The target is the CRISPR system Cms protein Csm2, from Chloroflexota.

Target sequence: MTQPRQGLERDRQDPRGNRPPAAGLPEGYLRNGYFDAKGNVLPEVIQAWPMELAKTFLEVKPKLNTAQLRRFYAKVRDIEHRLDMDDDKELFQSLKEQIYSLGPIAAAAVGRQNAPQQFKQFIDLNIPHAVRSVKHFKRGFVTHFQSIVAYVRYLEPKS

Starting minibinder sequence: MSNKEKFKELGRLTSAYFKSEEGSEERDKLFKAIRSQFIEIIDPNDGEPKYSLDEIIEFLKSQQ

Predicted starting complex, target first:
């Protein structure tokens, strides 16, 4: 389904400082994935990006619901714990479906107004990285997600 | 430990991590400490307080 075509078009840049919509994702987000050239987690994955994302999730409307964040975190940690207890190489391939399912689950949360669109964008951008390998999931995505949850708790006065 | 103190400790660990040599054993140990500190901050009593095997081993060694 497409937007109607308009026969008249105004300059899309507004020089009068029209208020932009709520902030999007961090600049350059995940441009180089999670890791530096030597395989260590990038500083921005641990600190700068999680702080910015946490601020966005709490400031935009609808803000990220604490119960929804807990459900996502619990699911992500459950996948990690299964990987920690069982080193079966085929296990990760079967768990990829669980990682992919985060996308539709995030879309449903947005549809119920329990999460902002920016949270769904965050999930969708991370999934291709998270499914690349056990290392990308555990050291990259889970670490990144944990930092976001920690900063949401830091910024939110009470849950 | 207060929430403020937990985040100060995270800040110290993160700074040490970024200053450590890439690929070193020290950096790997600091990464594990950062992961443990995230768990401390998040409050694992949300019904699924799980730790990785590495985190459990490191904790048990620190109780030595």
């Amino acid at each position: 389904m497409t937007q109607p075509r308009q026969g008249l078009e105004r300059d899309r840049q507004d020089p009068r400082g029209n208020r932009p919509p709520a902030a999007g994702l961090p600049e350059g987000y995940l441009r180089n994935g999670y890791f530096d050239a030597k395989g260590n987690v990038l500083p921005e994955v641990i600190q700068a990006w999680p702080m910015e994302l946490a601020k966005t999730f709490l400031e935009v409307k609808p803000k990220l619901n604490t119960a929804q964040l807990r459900r996502f975190y619990a699911k992500v940690r459950d996948i990690e714990h299964r990987l920690d207890m069982d080193d079966d190489k085929e296990l990760f391939q079967s768990l990829k479906e669980q990682i992919y399912s985060l996308g539709p689950i995030a879309a449903a949360a947005v549809g119920r107004q329990n999460a902002p669109q920016q949270f769904k964008q965050f999930i969708d951008l991370n999934i291709p990285h998270a499914v690349r390998s056990v290392k990308h999931f555990k050291r990259g995505f889970v670490t990144h997600f944990q930092s976001i949850v920690a900063y949401v708790r830091y910024l939110e006065p009470k849950s | 430990m207060s929430n403020k103190e937990k985040f100060k400790e995270l800040g110290r660990l993160t700074s040490a991590y970024f200053k450590s040599e890439e690929g070193s054993e020290e950096r790997d140990k600091l990464f594990k400490a950062i992961r443990s500190q995230f768990i401390e901050i998040i409050d694992p009593n949300d019904g699924e307080p799980k730790y990785s095997l590495d985190e459990i081993i490191e904790f048990l060694k620190s109780q030595q």

Every structure described here, and every gain, loss or unchanged result, was computed rather than measured.

## Mutant 1

In the starting binder, Arg27 lay against target Asn40, Phe31 against target Val41, Arg139 and Thr143, and Glu55 had no steady partner. When Arg27Gln + Phe31Ala + Glu55Ser was made, predicted binding went down. No reliable pose emerged. Losing the aromatic ring was a plausible cause, though not an isolated one, and the starting sequence remained the working design.

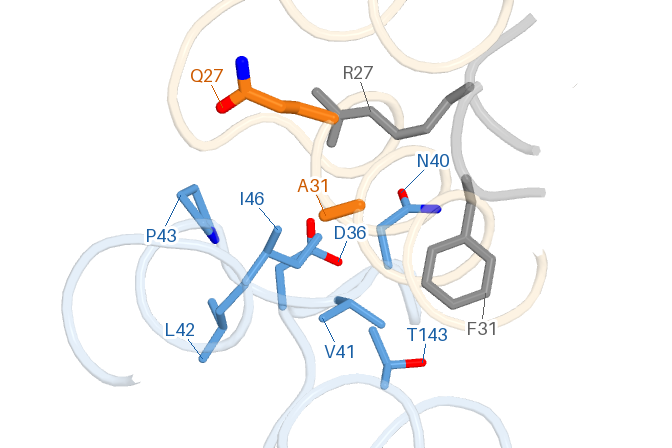
Phe31Ala and Arg27Gln are overlaid on the earlier pose near target Asn40, Val41 and Thr143, with old side chains gray, new ones orange and target residues blue. The close-ups each come from a single predicted structure, whose polar contacts are dashed; the text follows the consensus of the predictions, so the two can differ.

## Mutant 2

The edits were Tyr17Phe + Glu22Asp + Phe31Ser. Binder Tyr17 hydrogen-bonded to the backbone of target Val41 and touched Ile46, binder Glu22 sat near the like-charged target Asp36, and binder Phe31 covered the patch described above. With these edits introduced, modelled binding weakened greatly, and the binder could not be placed with confidence. Removing both a bonding hydroxyl and a packing ring probably cost too much.

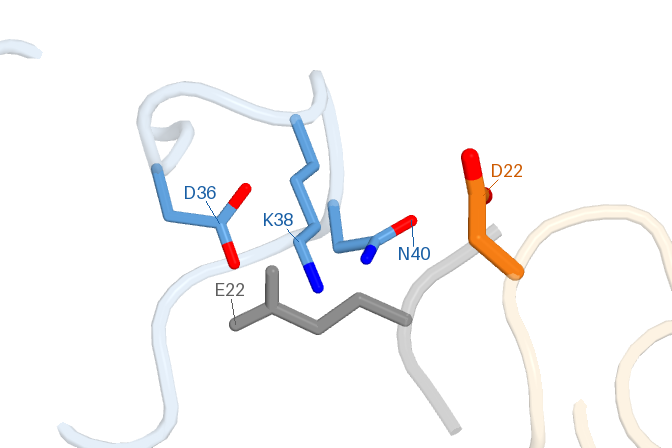
Glu22Asp is shown with target Asp36, Lys38 and Asn40.

## Mutant 3

Phe31Pro + Lys50Ala + Leu53Asp replaced the same ring and two helix 3 residues without steady target contacts. Seemingly, predicted affinity was far lower than the working design's. No trustworthy pose was found, but proline could have disrupted helix 2 while also removing the ring.

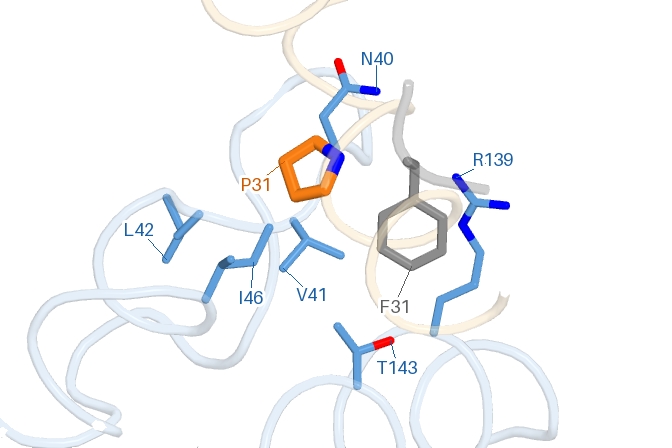
Phe31Pro is overlaid on the earlier pose beside target Val41, Arg139 and Thr143.

## Mutant 4

Binder Phe7 rested on target Ala150 and Tyr154. Binder Arg35, though near target Arg77, formed a salt bridge with target Glu80, hydrogen-bonded to Gln146 and the Lys138 backbone, and touched Thr143. Phe7Met + Arg35Leu was worth a look because it severely impaired predicted binding. The pose was uncertain, but leucine cannot supply arginine's polar network, and methionine may have replaced the flat ring poorly.

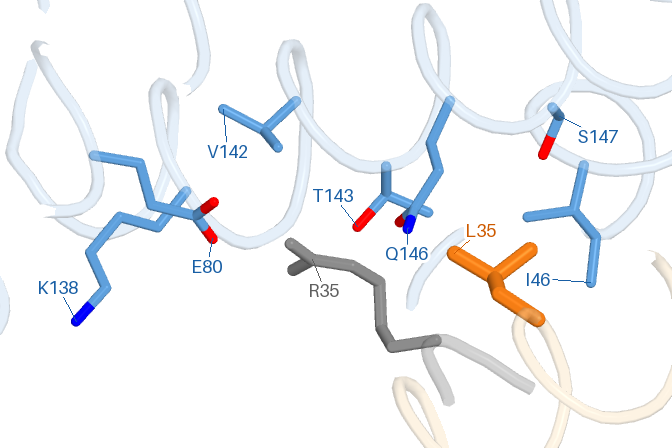
Arg35Leu is shown with target Glu80, Lys138, Thr143 and Gln146.

## Mutant 5

Phe7Leu + Asp28Tyr altered the ring on target Ala150 and Tyr154 and the acid paired with target Arg139. When these edits were made, computed binding went down, leaving no dependable pose. The lost charge pair, the smaller side chain at position 7, or both could have been responsible.

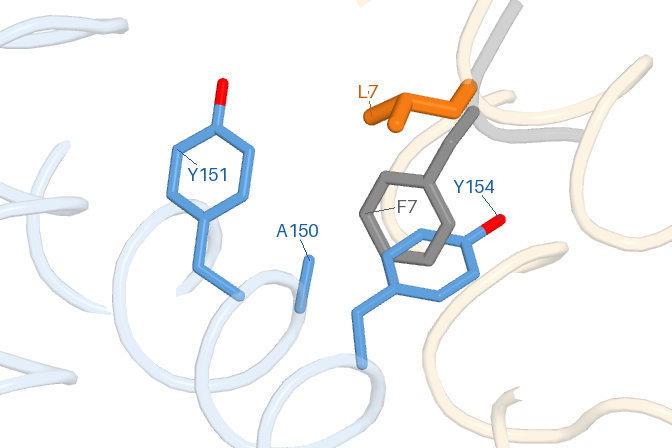
Phe7Leu is shown with target Ala150, Tyr151 and Tyr154.

## Mutant 6

Binder Asn3 grazed target Arg153, while binder Arg27 and Asp28 met target Asn40 and Arg139, respectively. When Asn3Leu + Arg27Asn + Asp28Glu was introduced, predicted binding improved greatly, and this became the working design.

Leu3 packed against target Arg153 and Tyr154, Asn27 hydrogen-bonded to target Asn40, and Glu28 kept the salt bridge. The pose shifted: binder Thr14 gained a hydrogen bond to target Gln47, while binder Gly23 lost one to Asn40. Added nonpolar packing and a better polar fit may both have contributed.

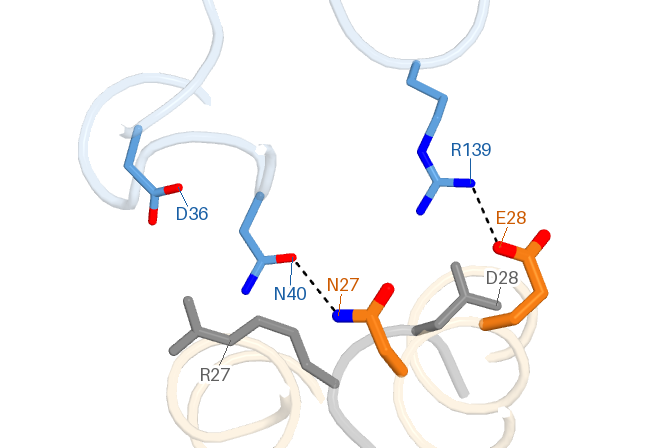
Arg27Asn and Asp28Glu are shown with target Asp36, Asn40 and Arg139.

## Mutant 7

Binder Phe7 now lay on target Ala150, Tyr151 and Tyr154, and binder Phe59 on target Arg71. The modelled affinity of Phe7Arg + Phe59His appeared far lower than the working design's. Arg7 reached both tyrosines but not Ala150, His59 had no steady partner, and other helix 3 contacts disappeared. A charge probably suited the nonpolar patch poorly, although either edit could have mattered.

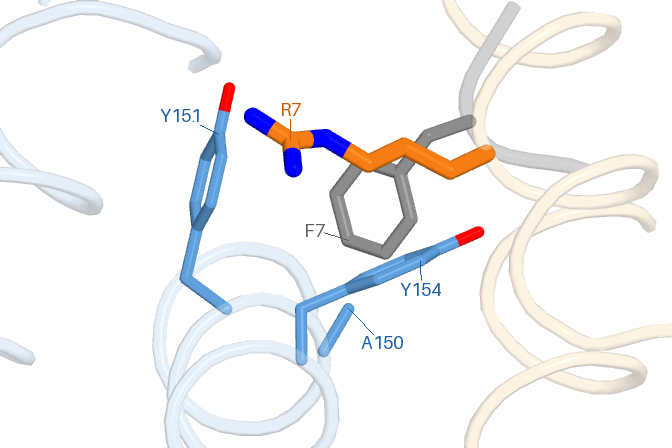
Phe7Arg is shown with target Ala150, Tyr151 and Tyr154.

## Mutant 8

Binder Leu3 touched target Arg153 and Tyr154, Glu22 lay along target Lys38, Gly39 and Asn40, and Glu28 paired with target Arg139. Leu3Gly + Glu22Leu + Glu28Lys deserved attention because it sharply impaired predicted binding. Gly3 only brushed Tyr154, Leu22 still met Lys38 and Asn40, and Lys28 lost the salt bridge. Reversing the charge opposite an arginine was a likely contributor.

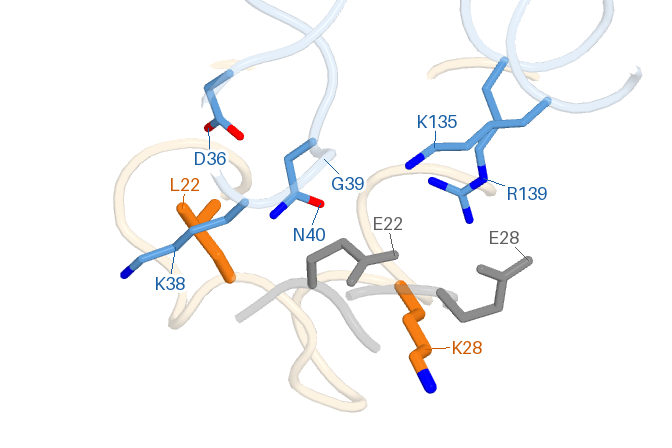
Glu22Leu and Glu28Lys are shown with target Lys38, Asn40 and Arg139.

## Mutant 9

Leu3Asn + Glu22Pro + Leu53Glu + Gln63Glu revisited two of those positions. It also changed Leu53, which contacted target Asp78, Arg82 and Gln98, and Gln63, whose backbone bonded to target Arg112. With these edits made, predicted binding stayed about level, and the working design was kept. Asn3 barely reached target Arg153, Pro22 stayed on the target loop, and neither new glutamate held a contact. The lost contacts were perhaps dispensable, unless opposing effects cancelled.

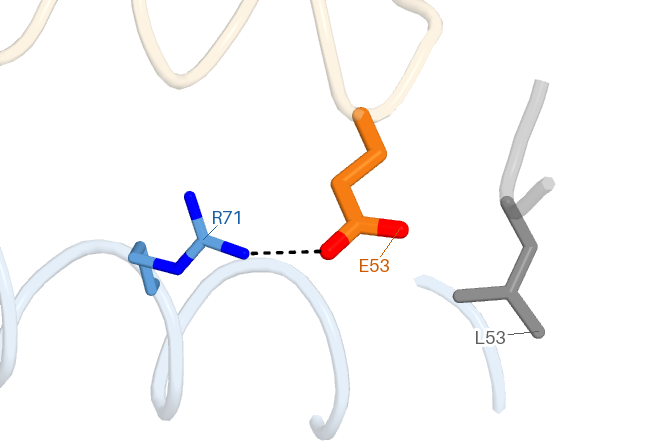
Leu53Glu is shown near target Arg71, with the old binder overlaid on the new pose.

## Mutant 10

Binder Asn27 hydrogen-bonded to target Asn40, and binder Glu48 grazed target His81. Once Asn27Arg + Glu48Asp was introduced, computed binding weakened. Arg27 scarcely touched Asn40, Asp48 had no steady partner, and the bond from binder Thr14 to target Gln47 vanished. The short amide may have fitted this loop better than arginine, although the second edit clouded the comparison.

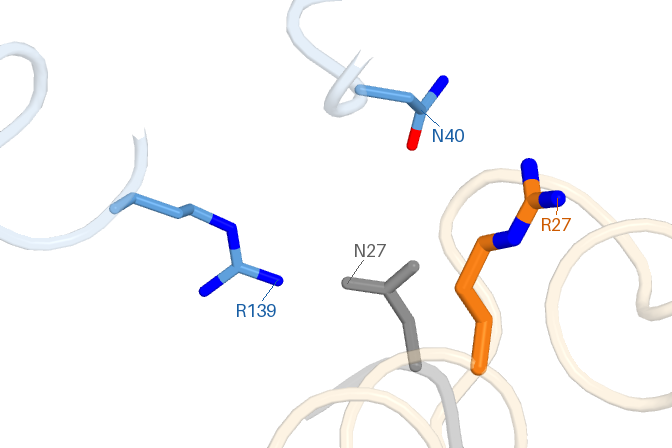
Asn27Arg is shown with target Asn40 and Arg139.

## Mutant 11

Binder Glu9 had no steady partner, Glu22 lay along target Lys38 to Asn40, and Leu60 touched target Arg71. Seemingly, Glu9Leu + Glu22Lys + Leu60Gln had higher predicted affinity, and it became the working design. Lys22 touched target Lys38 and Asn40, while Leu9 and Gln60 held no contacts. Binder Phe31 regained target Val41, but binder Asn27 lost its hydrogen bond. These contacts did not clearly explain the gain.

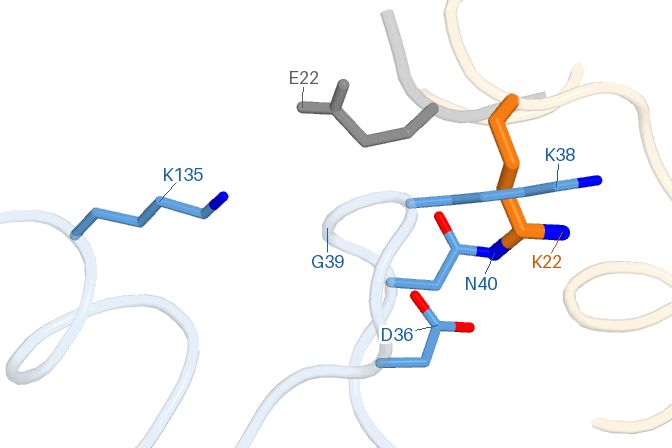
Glu22Lys is shown with target Asp36, Lys38 and Asn40.

## Mutant 12

Binder Phe18 rested on target Leu42 and Pro43, and binder Phe38 on target Gln146, Ser147 and Ala150. Phe18Tyr + Phe38Leu was worth a look because it hardly moved predicted binding; it was not carried forward. Tyr18 hydrogen-bonded to the target backbone at Val41 and Leu42, while Leu38 no longer reached Ala150. A gain may have offset a loss, or both edits may have been neutral.

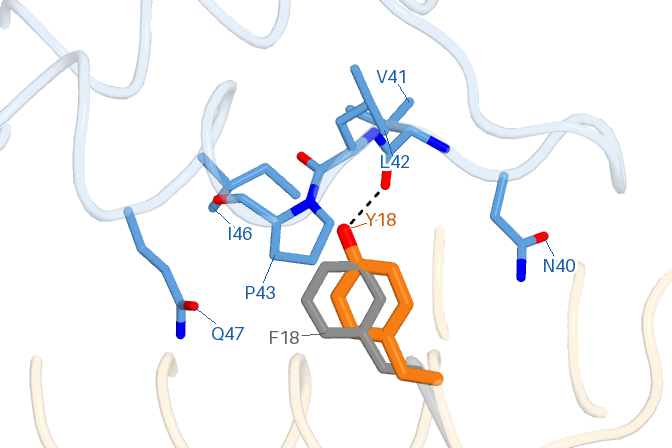
Phe18Tyr is shown with target Val41, Leu42 and Pro43.

## Mutant 13

Binder Thr14 touched target Gln47, Tyr17 met target Asn40 and bonded to the Val41 backbone, and Phe18 covered target Leu42 and Pro43. When Thr14Leu + Tyr17Glu + Phe18Ala was made, modelled binding went down steeply. The pose shifted, and although Leu14 reached target Ile46 and Gln47, Glu17 and Ala18 lost contact. The two rings had probably anchored this end of helix 1.

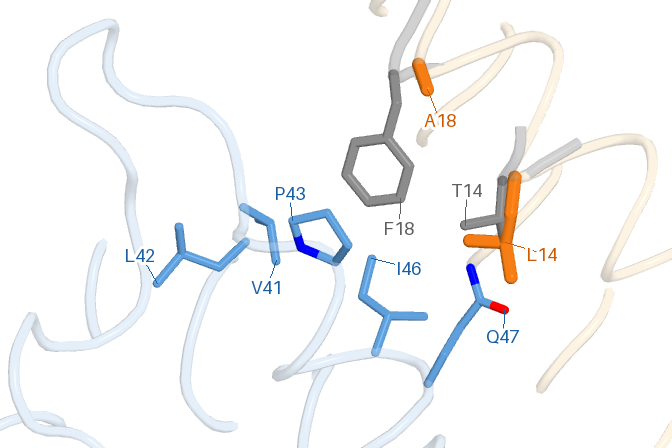
Thr14Leu and Phe18Ala are shown with target Pro43, Ile46 and Gln47.

## Mutant 14

Binder Thr14 touched target Gln47, and Lys22 touched target Lys38 and Asn40, whereas binder Tyr51 and Glu55 lacked steady partners. With Thr14Glu + Lys22Ala + Tyr51Leu + Glu55Val introduced, predicted binding improved, giving a new working design.

Glu14 lay against target Ile46 and hydrogen-bonded to Gln47, and Ala22 still touched target Lys38. Binder Tyr17 gained a bond to target Asn40, and binder Phe18 regained target Ile46 and Gln47. Glutamate's longer reach may have helped to seat helix 1, though its effect was not isolated.

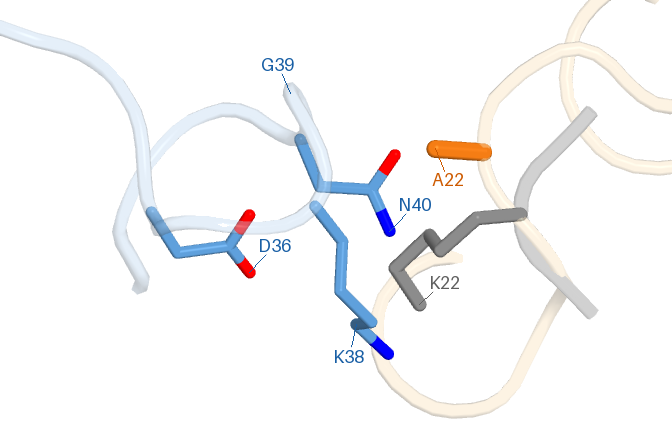
Lys22Ala is shown with target Lys38, Gly39 and Asn40.

## Mutant 15

Neither Ser36 nor Gln60 of the binder steadily contacted the target. The computed affinity of Ser36Asn + Gln60Glu appeared higher, and it became the working design. Neither new residue made a steady contact, but binder Asp43 gained a salt bridge with target Arg70. The benefit was presumably indirect.

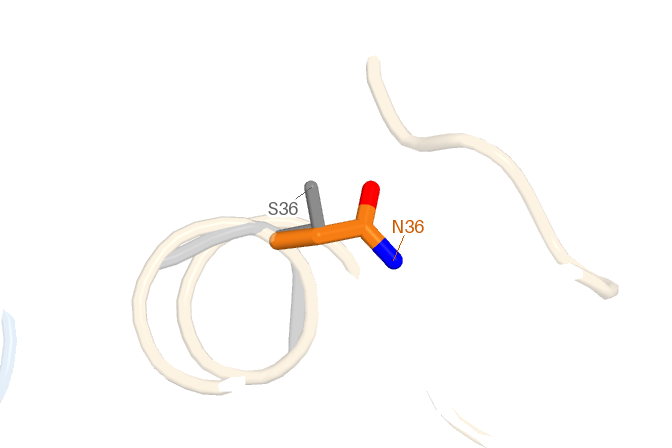
Ser36Asn is shown with no target residue close enough to draw.

## Mutant 16

Binder Tyr17 hydrogen-bonded to target Asn40 and the Val41 backbone, while binder Ile39 brushed target Arg77 and Gln146. Tyr17Leu + Ile39Tyr merited a look because it impaired predicted binding. Leu17 only grazed target Ile46, Tyr39 leaned on target Arg77, and binder Asp43 lost its salt bridge. The new packing probably could not repay the lost polar bonds.

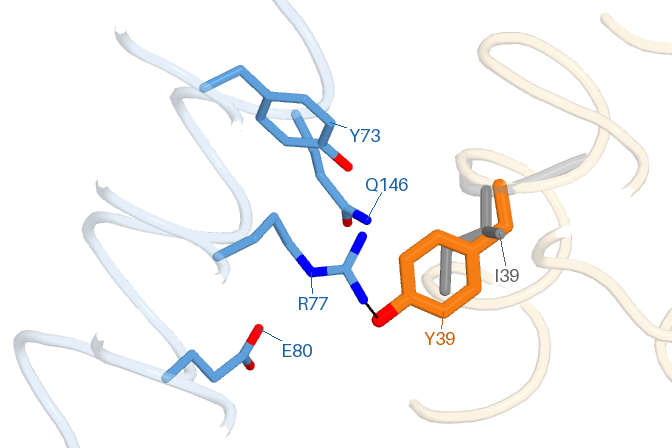
Ile39Tyr is shown with target Tyr73, Arg77, Glu80 and Gln146.

## What the target favored

The best design was mutant 15, which accumulated the edits of mutants 6, 11, 14 and 15 and was predicted to bind far better than the start, with a confidently modelled interface.

Final sequence: MSLKEKFKLLGRLESAYFKSEAGSEENEKLFKAIRNQFIEIIDPNDGEPKLSLDVIIEFEKSQQ

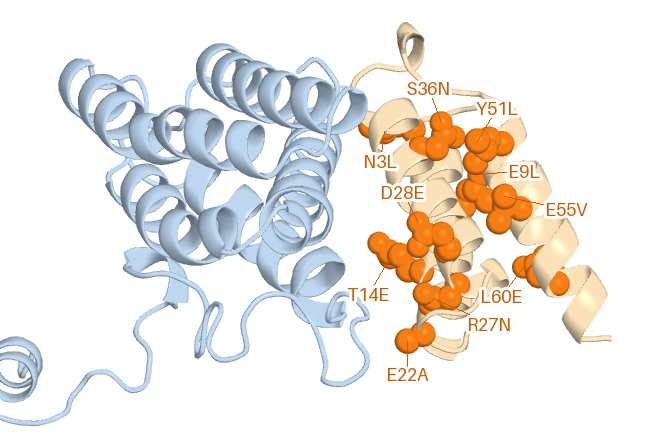
The final complex is shown with the target pale blue, the binder pale orange and side chains that differ from the start as orange spheres.

The predictions favored an interface carried by binder helices 1 and 2. On helix 1, they favored a nonpolar ring at position 7 for target Ala150, Tyr151 and Tyr154, a tyrosine at 17 to hydrogen-bond with target Asn40 and Val41, and an aromatic residue at 18 beside target Pro43. Leucine at 3 and glutamate at 14 arrived with gains, although the leucine appeared replaceable.

On helix 2, they favored a short amide at 27 for target Asn40, an acid at 28 for target Arg139, a ring at 31 over target Arg139 and Thr143, and arginine at 35 for target Glu80 and Gln146. The binder's hydrophobic Phe38, Ile41 and Ile42 covered the area around target Ala150, and its loop residue Asp43 paired with target Arg70. Position 22 accepted varied side chains, and helix 3 made no steady contact in the final model.

The predictions argued against removing the rings at binder positions 7, 17 and 31, the acid at 28 or the arginine at 35. Since every mutant combined several edits, each of these preferences remains an inference.